# Reading an antibody interface with a DUF4258 protein

The target is a DUF4258 domain-containing protein from Chloroflexota.

Target sequence: MTRYTRHARSQMALRRISEAEVEEVLRRYHTHYKDRQDNDIYVGHPGGRRVKVVVAKHSEPPLIITAAD

Starting antibody Fv, with VH and VL each numbered sequentially: VH: QVQLVQSGAEVKKPGSSVKVSCKASGGSFSDYVYSWVRQAPGQGLEWMGGIWHGVGTTNYAQKFQGRVTITADESTSTAYMELSSLRSEDTAVYYCARGMLQLDFALEIWGQGTMVTVSS VL: DIQMTQSPSTLSASVGDRVTITCRASRDVSIELAWYQQKPGKAPKLLIYLASSLQSGVPSRFSGSGSGTEFTLTISSLQPDDFATYYCQQGDADSPDTFGGGTKVEIK

The two are predicted to dock like this:
């Protein structure tokens, strides 16, 4: 089950990004790369809207650090 | 050079209150979480609470709920911790520590500590 | 609140030894776990965050592992500078932070 940091929840609330949209990005992304800390970054368009999801490295199940539009 | 500089040592009587300051240098104050952790002589670390200033949220450990107040003044880049109804078991070193909002529990920068002695 | 149980409470070891310290959470904390080192009279120093990520400036002989409820800190070859007390800390989003009781690593 996907987990969320306090920061991820705060950012999702601010940007009105749902957990369902985050889950969809993790299943159906068009872009994937790593940041400087080796975290995974996924970008997709759930419901036609661009959503970027940052997943902590070595997290299984995924731990979401932040999400942005 | 980021630093957290705390106010000086205090000697207090039981039943009184203490307010410890923690002045941050460098960076935007609201980008960080300021946490307070205490350590009684010879004992372990004990998280007291923290302030998420940029979000306007404060959280306290259950043990201190009702006795501790954590505040911040962005204009002076200073966090404060006030502990009331002091008892001898509150004798400890009180640390402030700073974490990034995105990994708020990971306390990268610590103040030098403030010794508070509560004696009858 | 989430209780963090560290073991052992005290550990005697020699320079060059492989040292393993464990931390158990009373509930699943995912990988939201940090390790700190503290020497007498000094503030704690962050070693590991997110269970296994090495903080900048920390020697590579330190490593962390685990997720959920069971975590370990390993020092692959103990050095004189490593005699200290070590604490774990959880940062679960739904709970106040809590520290383990500490593990003092002493010279044998």
């Amino acid at each position: 089950m996907t987990r969320y940091t306090r920061h991820a929840r705060s950012q999702m609330a601010l940007r009105r990004i749902s957990e369902a949209e985050v889950e969809e990005v993790l299943r159906r992304y068009h872009t994937h790369y790593k940041d400087r800390q080796d975290n995974d970054i996924y970008v997709g368009h759930p419901g036609g809207r661009r959503v970027k999801v940052v997943v902590a490295k070595h997290s299984e199940p995924p731990l979401i650090i932040t999400a942005a539009d | 050079q980021v630093q957290l500089v705390q106010s000086g040592a205090e000697v207090k009587k039981p039943g009184s209150s203490v307010k410890v300051s923690c002045k941050a240098s460098g960076g935007s104050f609201s980008d960080y979480v300021y946490s307070w952790v205490r350590q009684a002589p010879g004992q372990g670390l004990e998280w007291m609470g923290g302030i998420w200033h940029g979000v306007g949220t404060t959280n306290y450990a259950q043990k201190f709920q009702g006795r501790v107040t954590i505040t911040a003044d962005e204009s002076t880049s200073t966090a404060y911790m006030e502990l009331s109804s002091l008892r001898s078991e509150d004798t400890a070193v009180y640390y402030c520590a700073r974490g990034m909002l995105q990994l708020d529990f990971a306390l990268e920068i610590w103040g030098q500590g403030t010794m508070v002695t509560v004696s009858s | 609140d989430i209780q963090m149980t560290q073991s052992p409470s005290t550990l005697s070891a020699s320079v060059g030894d492989r040292v393993t310290i464990t931390c158990r959470a009373s509930r699943d904390v995912s990988i939201e776990l940090a390790w700190y080192q503290q020497k007498p009279g000094k503030a704690p120093k962050l070693l590991i965050y997110l269970a296994s990520s090495l903080q900048s400036g920390v020697p590579s002989r330190f490593s962390g592992s685990g997720s959920g409820t069971e975590f370990t800190l390993t020092i692959s070859s103990l050095q004189p500078d490593d005699f200290a007390t070590y604490y774990c800390q959880q940062g679960d989003a739904d709970s106040p932070d809590t520290f383990g009781g500490g593990t003092k690593v002493e010279i044998k």

All structures and binding effects described here are predicted by computation, and none has been measured.

## The VL CDR1 and CDR3 loops

Q: What does VL Ile31His, in CDR1, do to the starting design?

A: It is predicted to weaken binding. Ile31 rests against target Ser59 and Leu63, while histidine keeps Ser59 and trades Leu63 for Glu60. VL Glu32 gains a contact with target Thr5, but a polar ring is probably a poor replacement for a hydrocarbon beside Leu63. The starting design remains the running best.

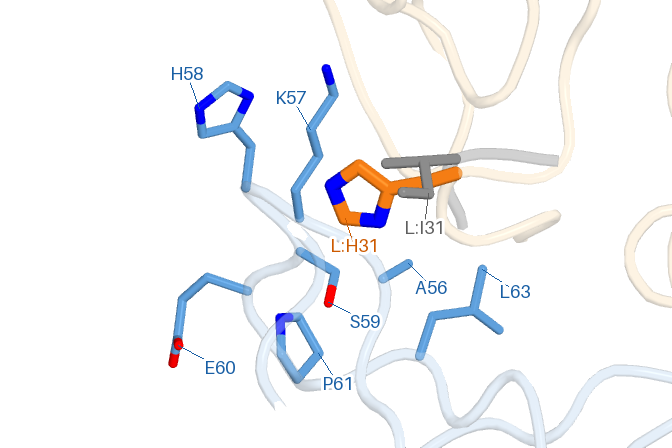
VL Ile31His near target Ser59, Glu60 and Leu63, with the old side chain gray, the new one orange and target residues blue. Dashes in these pictures mark polar contacts in a single prediction; the text follows the consensus of the predictions, so the two can differ.

Q: How does a mutant with VL Glu32Phe in CDR1 and VL Gly91Lys in CDR3 fare?

A: It is far less likely to bind, by the model, and is dropped. Glu32 lies against target Leu63 and Gly91 grazes target Arg6, but the mutant cannot be placed reliably. The ring may crowd the site, or lysine may repel the arginine.

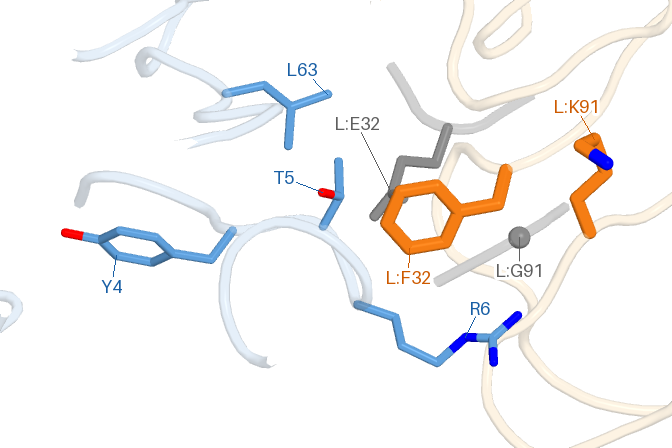
VL Glu32Phe and VL Gly91Lys with target Tyr4, Thr5, Arg6 and Leu63.

Q: What follows from VL Asp97Pro, in CDR3?

A: This substitution is predicted to strengthen binding, and the mutant becomes the running best. Asp97 forms a salt bridge with target Arg6, whereas proline makes no lasting target contact. Elsewhere, VL Glu32 picks up target Thr5. The contacts hardly explain the gain, though proline restricts the backbone and may favor a useful loop shape.

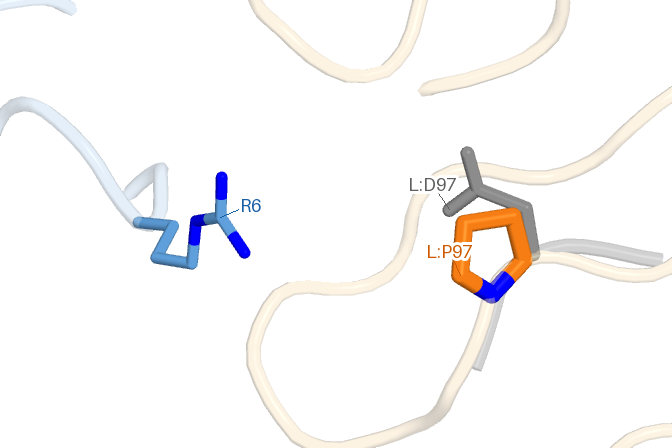
VL Asp97Pro with target Arg6.

Q: What about VL Asp94Asn, in the same loop?

A: Predicted binding is about the same, and Asp94 stays. Its salt bridge with target Arg9 gives way to a glancing touch from asparagine, which is similar in shape but uncharged. That bridge appears to contribute little.

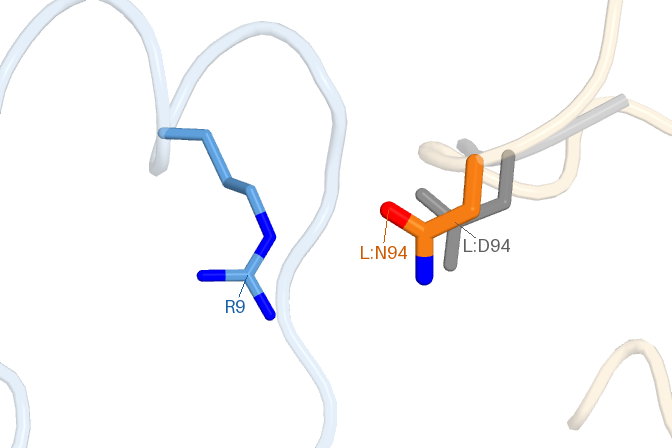
VL Asp94Asn with target Arg9.

## The VH loops and their VL neighbors

Q: What happens when VH Asp104Tyr, in CDR3, is paired with VL Ser30Trp, in CDR1?

A: The pair is predicted to weaken binding greatly and is discarded. In the running best, Asp104 has a salt bridge with target Arg6 and Ser30 sits against target Arg3. The mutant yields no trustworthy pose, and either the lost charge or the added bulk could be responsible.

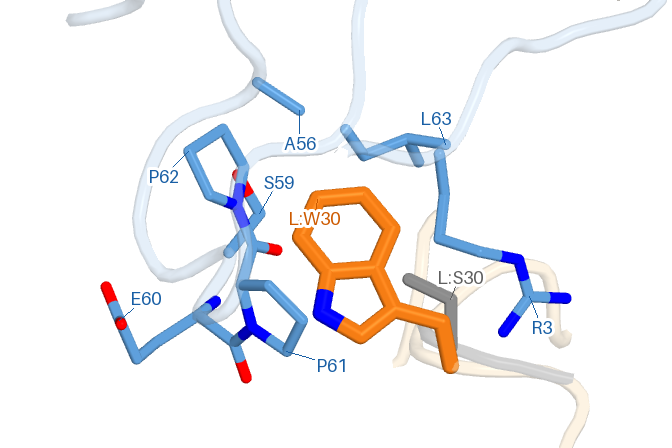
VL Ser30Trp, laid onto the running best's pose, with target Arg3, Ala56 and Ser59 through Leu63.

Q: How does VH Val33Lys, in CDR1, compare with the running best?

A: The model makes it much less likely to bind, so Val33 stays. Valine has no stable target contact, but lysine brings a positive charge close to target Arg6, and the bridge between Arg6 and VH Asp104 disappears. Repulsion is the likely cause: a position outside the contact surface can still disturb it when given a long, charged side chain.

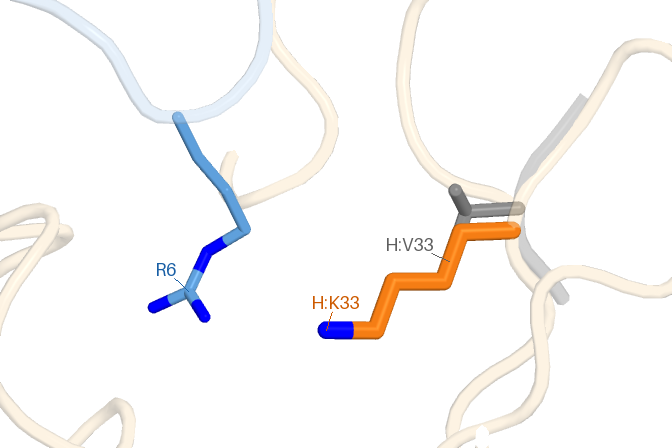
VH Val33Lys with target Arg6.

Q: What comes of VH Gln102Tyr, in CDR3, together with VL Val29Ile, in CDR1?

A: Weaker binding is predicted, and neither substitution is kept. Tyrosine meets target His7 as glutamine does, and isoleucine, like valine, only brushes target Arg3. VH Trp52 gains a contact with His7, but VH Asp104 again loses its bridge to target Arg6. That loss may explain the result, though it cannot be traced to one substitution.

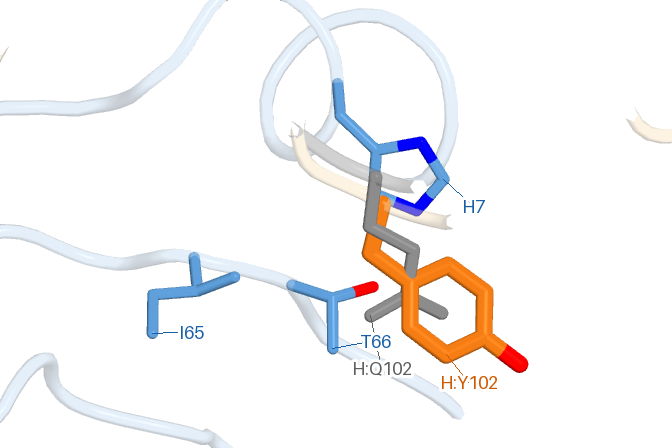
VH Gln102Tyr with target His7, Ile65 and Thr66.

Q: What does VH Asp104Ala do on its own?

A: It is predicted to weaken binding sharply, and the running best stands. Alanine cannot form the salt bridge with target Arg6, and the model no longer settles on a bound arrangement. With no other substitution and no added bulk, this is direct evidence that the design depends on the Asp104 side chain.

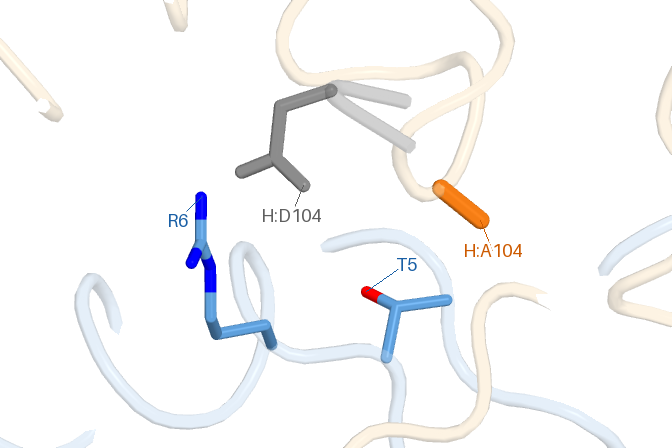
VH Asp104Ala, laid onto the running best's pose, with target Thr5 and Arg6.

## Around target Leu63 and the charged contacts

Q: How does VL Ile31Asn fare?

A: By the model, this mutant is far less likely to bind, and it is set aside. Isoleucine's contacts with target Ser59 and Leu63 give way to an uncertain pose. Asparagine, like histidine before it, is polar, which suggests that this position prefers a nonpolar side chain.

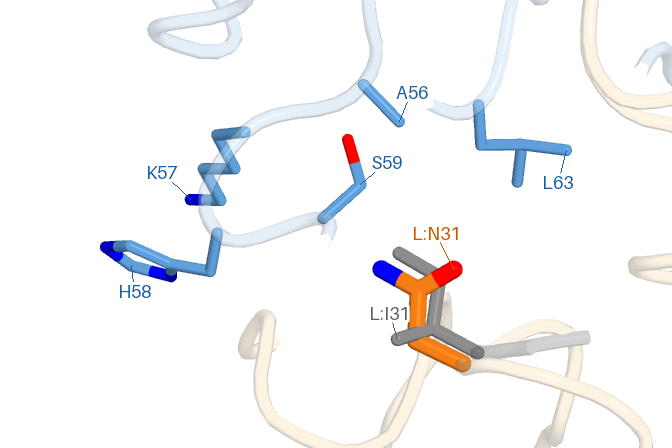
VL Ile31Asn with target Ala56 through Ser59 and Leu63.

Q: What is the effect of VL Leu50Trp, in CDR2, with VL Asp92Gln, in CDR3?

A: Predicted binding becomes much weaker, and both are dropped. Leu50 lightly touches target Ala56, Leu63 and Ile65, while Asp92 makes a salt bridge with target Arg3. The mutant has no dependable pose. Tryptophan may not fit, and neutral glutamine cannot keep the bridge, but these effects cannot be separated.

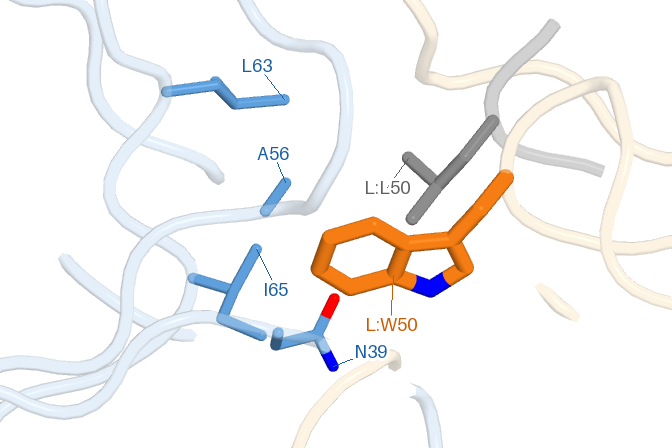
VL Leu50Trp with target Asn39, Ala56, Leu63 and Ile65.

Q: And VH Asp104Asn with VL Leu50Asn?

A: This pair is also predicted to weaken binding greatly, leaving the running best unchanged. One asparagine removes the charge that pairs with target Arg6, and the other puts a polar group beside nonpolar target Ala56, Leu63 and Ile65. No reliable complex emerges. Given the alanine result, the change at VH 104 could be enough, so little is learned about VL 50.

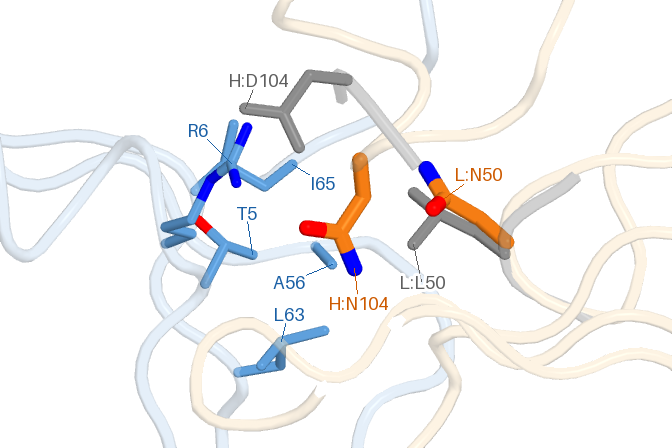
VH Asp104Asn and VL Leu50Asn, laid onto the running best's pose, with target Thr5, Arg6, Ala56, Leu63 and Ile65.

## Facing target His7 and the His58 loop

Q: Where do VH Gln102Glu and VL Glu32Leu take the design?

A: The mutant is more likely to bind, by the model, and both substitutions enter the running best. Glutamate keeps glutamine's contact with target His7, and its charge may suit a histidine neighbor. Leucine gives up Glu32's contact with target Thr5 but holds on to Leu63, plausibly a better partner for a hydrocarbon than for an acid. Either or both may supply the gain.

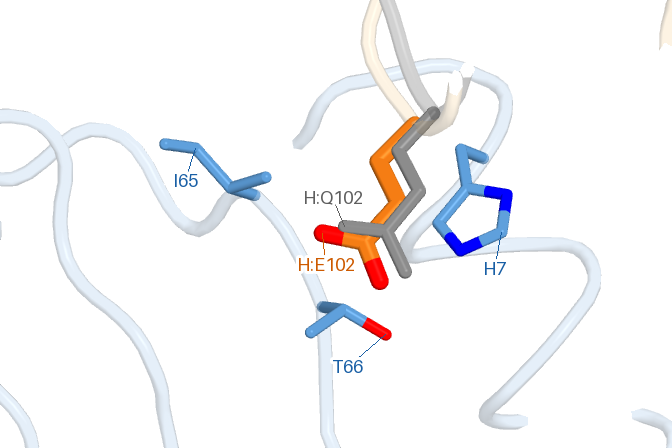
VH Gln102Glu with target His7, Ile65 and Thr66.

Q: What happens with VH Glu102Ser and VL Asp28Trp, the latter in CDR1?

A: A large loss of binding is predicted, so Glu102 and Asp28 remain. Serine still touches target His7. Tryptophan lies against target Arg3 but lacks Asp28's salt bridge and backbone hydrogen bond to it. VH Leu103 also loses target Ile65, and VL Ala93 loses target Thr5. The missing bonds to Arg3 are a plausible cause, although the shorter serine may contribute.

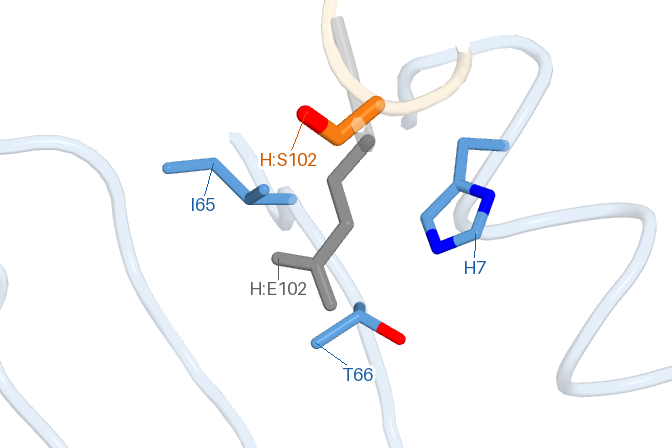
VH Glu102Ser with target His7, Ile65 and Thr66.

Q: What do VL Ile31Leu and VL Ser52Arg, in CDR1 and CDR2, do together?

A: They are predicted to strengthen binding, and this mutant takes over as the running best. Leucine keeps position 31 nonpolar and stays against target Ser59, though it loses Leu63. Ser52 only skims target His58, while the longer arginine reaches its backbone with a hydrogen bond. That bond is an appealing explanation, but neither substitution is tested alone.

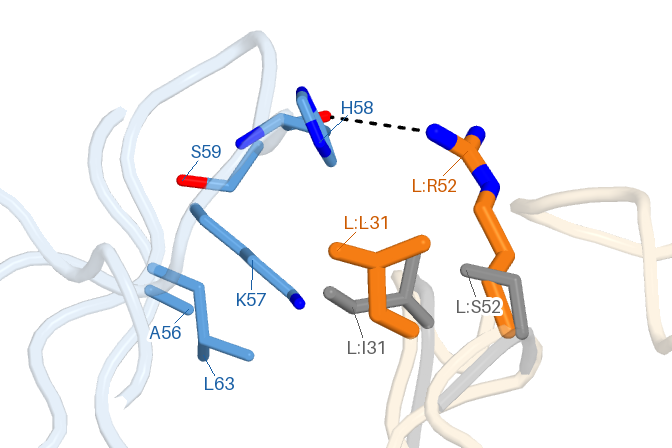
VL Ile31Leu and VL Ser52Arg with target Ala56 through Ser59 and Leu63.

## Both CDR3 loops and nearby positions

Q: What does VH Leu101Pro, in CDR3, change?

A: It makes the design less likely to bind, by the model, and Leu101 is retained. Neither residue holds a contact with the target, so contacts do not explain this. Proline may distort the loop that carries VH Glu102 and Asp104.

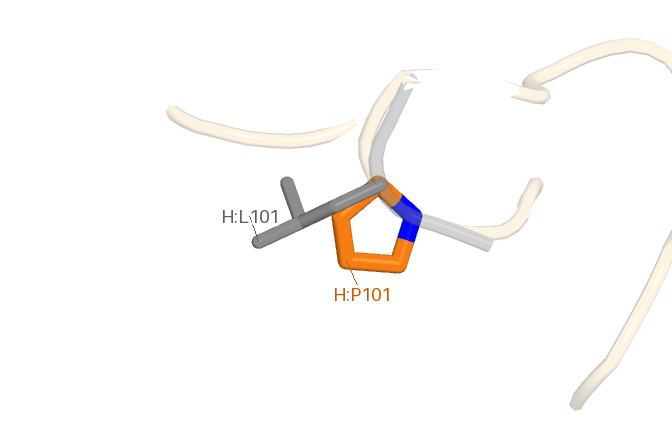
VH Leu101Pro, with no target residue close enough to be drawn.

Q: How does the combination of VL Leu32Trp and VL Asp94Tyr fare?

A: It is predicted to weaken binding severely and is not kept. The running best has Leu32 against target Leu63 and Asp94 bridged to target Arg9, while the mutant's placement is uncertain. Since asparagine is tolerated at 94, lost charge alone is an unlikely cause. Aromatic bulk at either position is more plausible.

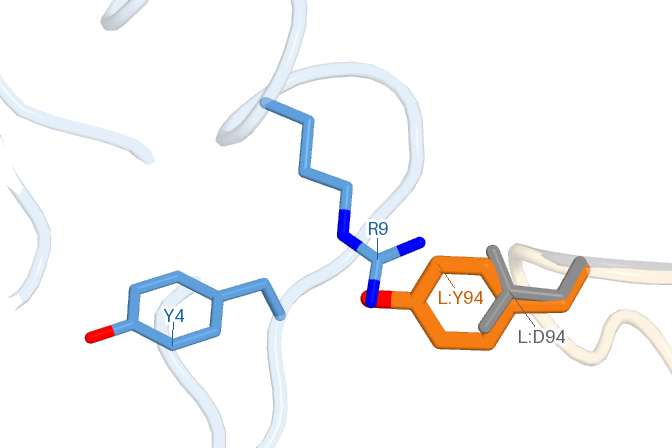
VL Asp94Tyr, laid onto the running best's pose, with target Tyr4 and Arg9.

Q: What results from VH Thr57Ile, in CDR2, with the reversion VL Pro97Asp?

A: Predicted binding hardly changes, and the running best stays. Thr57 has no regular target contact, while isoleucine just reaches target Ser10. Asp97 restores the salt bridge to target Arg6 that proline lacks, and VH Trp52 shifts from Arg6 to target His7. The effects may offset each other, but the restored bridge brings no net gain here.

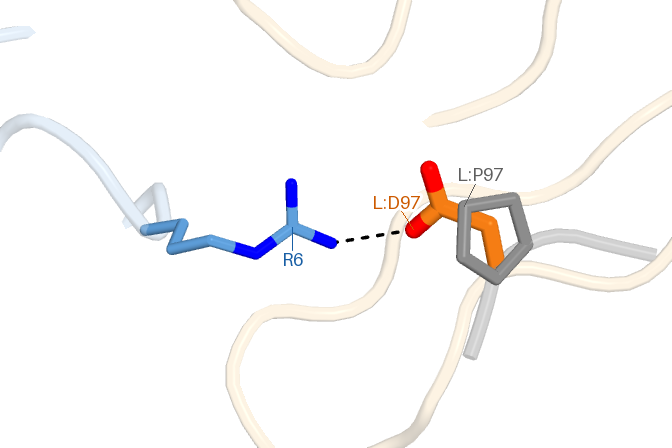
VL Pro97Asp with target Arg6.

## The complex as a whole

The best design overall carries VH Gln102Glu and VL Ile31Leu, Glu32Leu, Ser52Arg and Asp97Pro. By the model, it is far more likely to bind than the starting design, and its interface is confidently predicted.

Final sequence: VH: QVQLVQSGAEVKKPGSSVKVSCKASGGSFSDYVYSWVRQAPGQGLEWMGGIWHGVGTTNYAQKFQGRVTITADESTSTAYMELSSLRSEDTAVYYCARGMLELDFALEIWGQGTMVTVSS VL: DIQMTQSPSTLSASVGDRVTITCRASRDVSLLLAWYQQKPGKAPKLLIYLARSLQSGVPSRFSGSGSGTEFTLTISSLQPDDFATYYCQQGDADSPPTFGGGTKVEIK

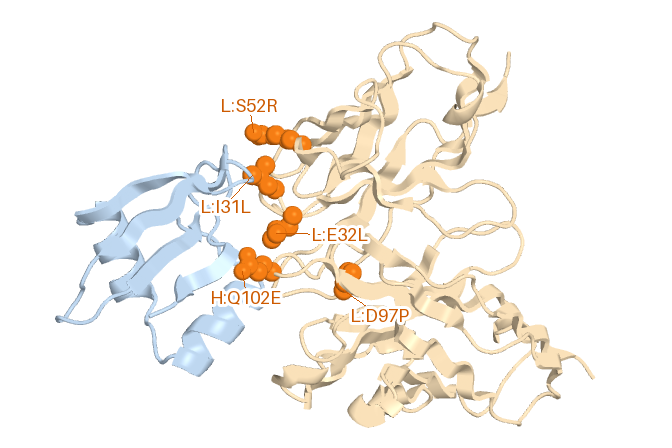
The whole final complex, with the target pale blue, the binder pale orange and the side chains that differ from the start as orange spheres.

## What this target wants from a binder

The predictions favor, above all, aspartate at VH 104 to pair with target Arg6, with VH Trp52 and VL Ala93 lying against the same arginine. They also favor keeping VL Asp28 and Asp92 at target Arg3, although each is replaced only alongside another substitution. Salt bridges are not equally valuable: VL 94 tolerates asparagine, and VL 97 does well with proline.

At target Ser59 and Leu63, the predictions favor medium-sized aliphatic side chains at VL 31 and 32. The best design also uses arginine at VL 52 to reach the backbone of target His58, glutamate at VH 102 against target His7 and Ile65, and leucine at VH 103 against Ile65. The gains at VL 31, 32 and 52 and VH 102 all come from paired substitutions.

The predictions argue against removing the charge at VH 104, adding positive charge near target Arg6, putting polar residues at VL 31 and placing proline at VH 101. Large aromatic substitutions also call for caution: every mutant gaining phenylalanine, tyrosine or tryptophan is predicted to bind more weakly, though each carries a second change.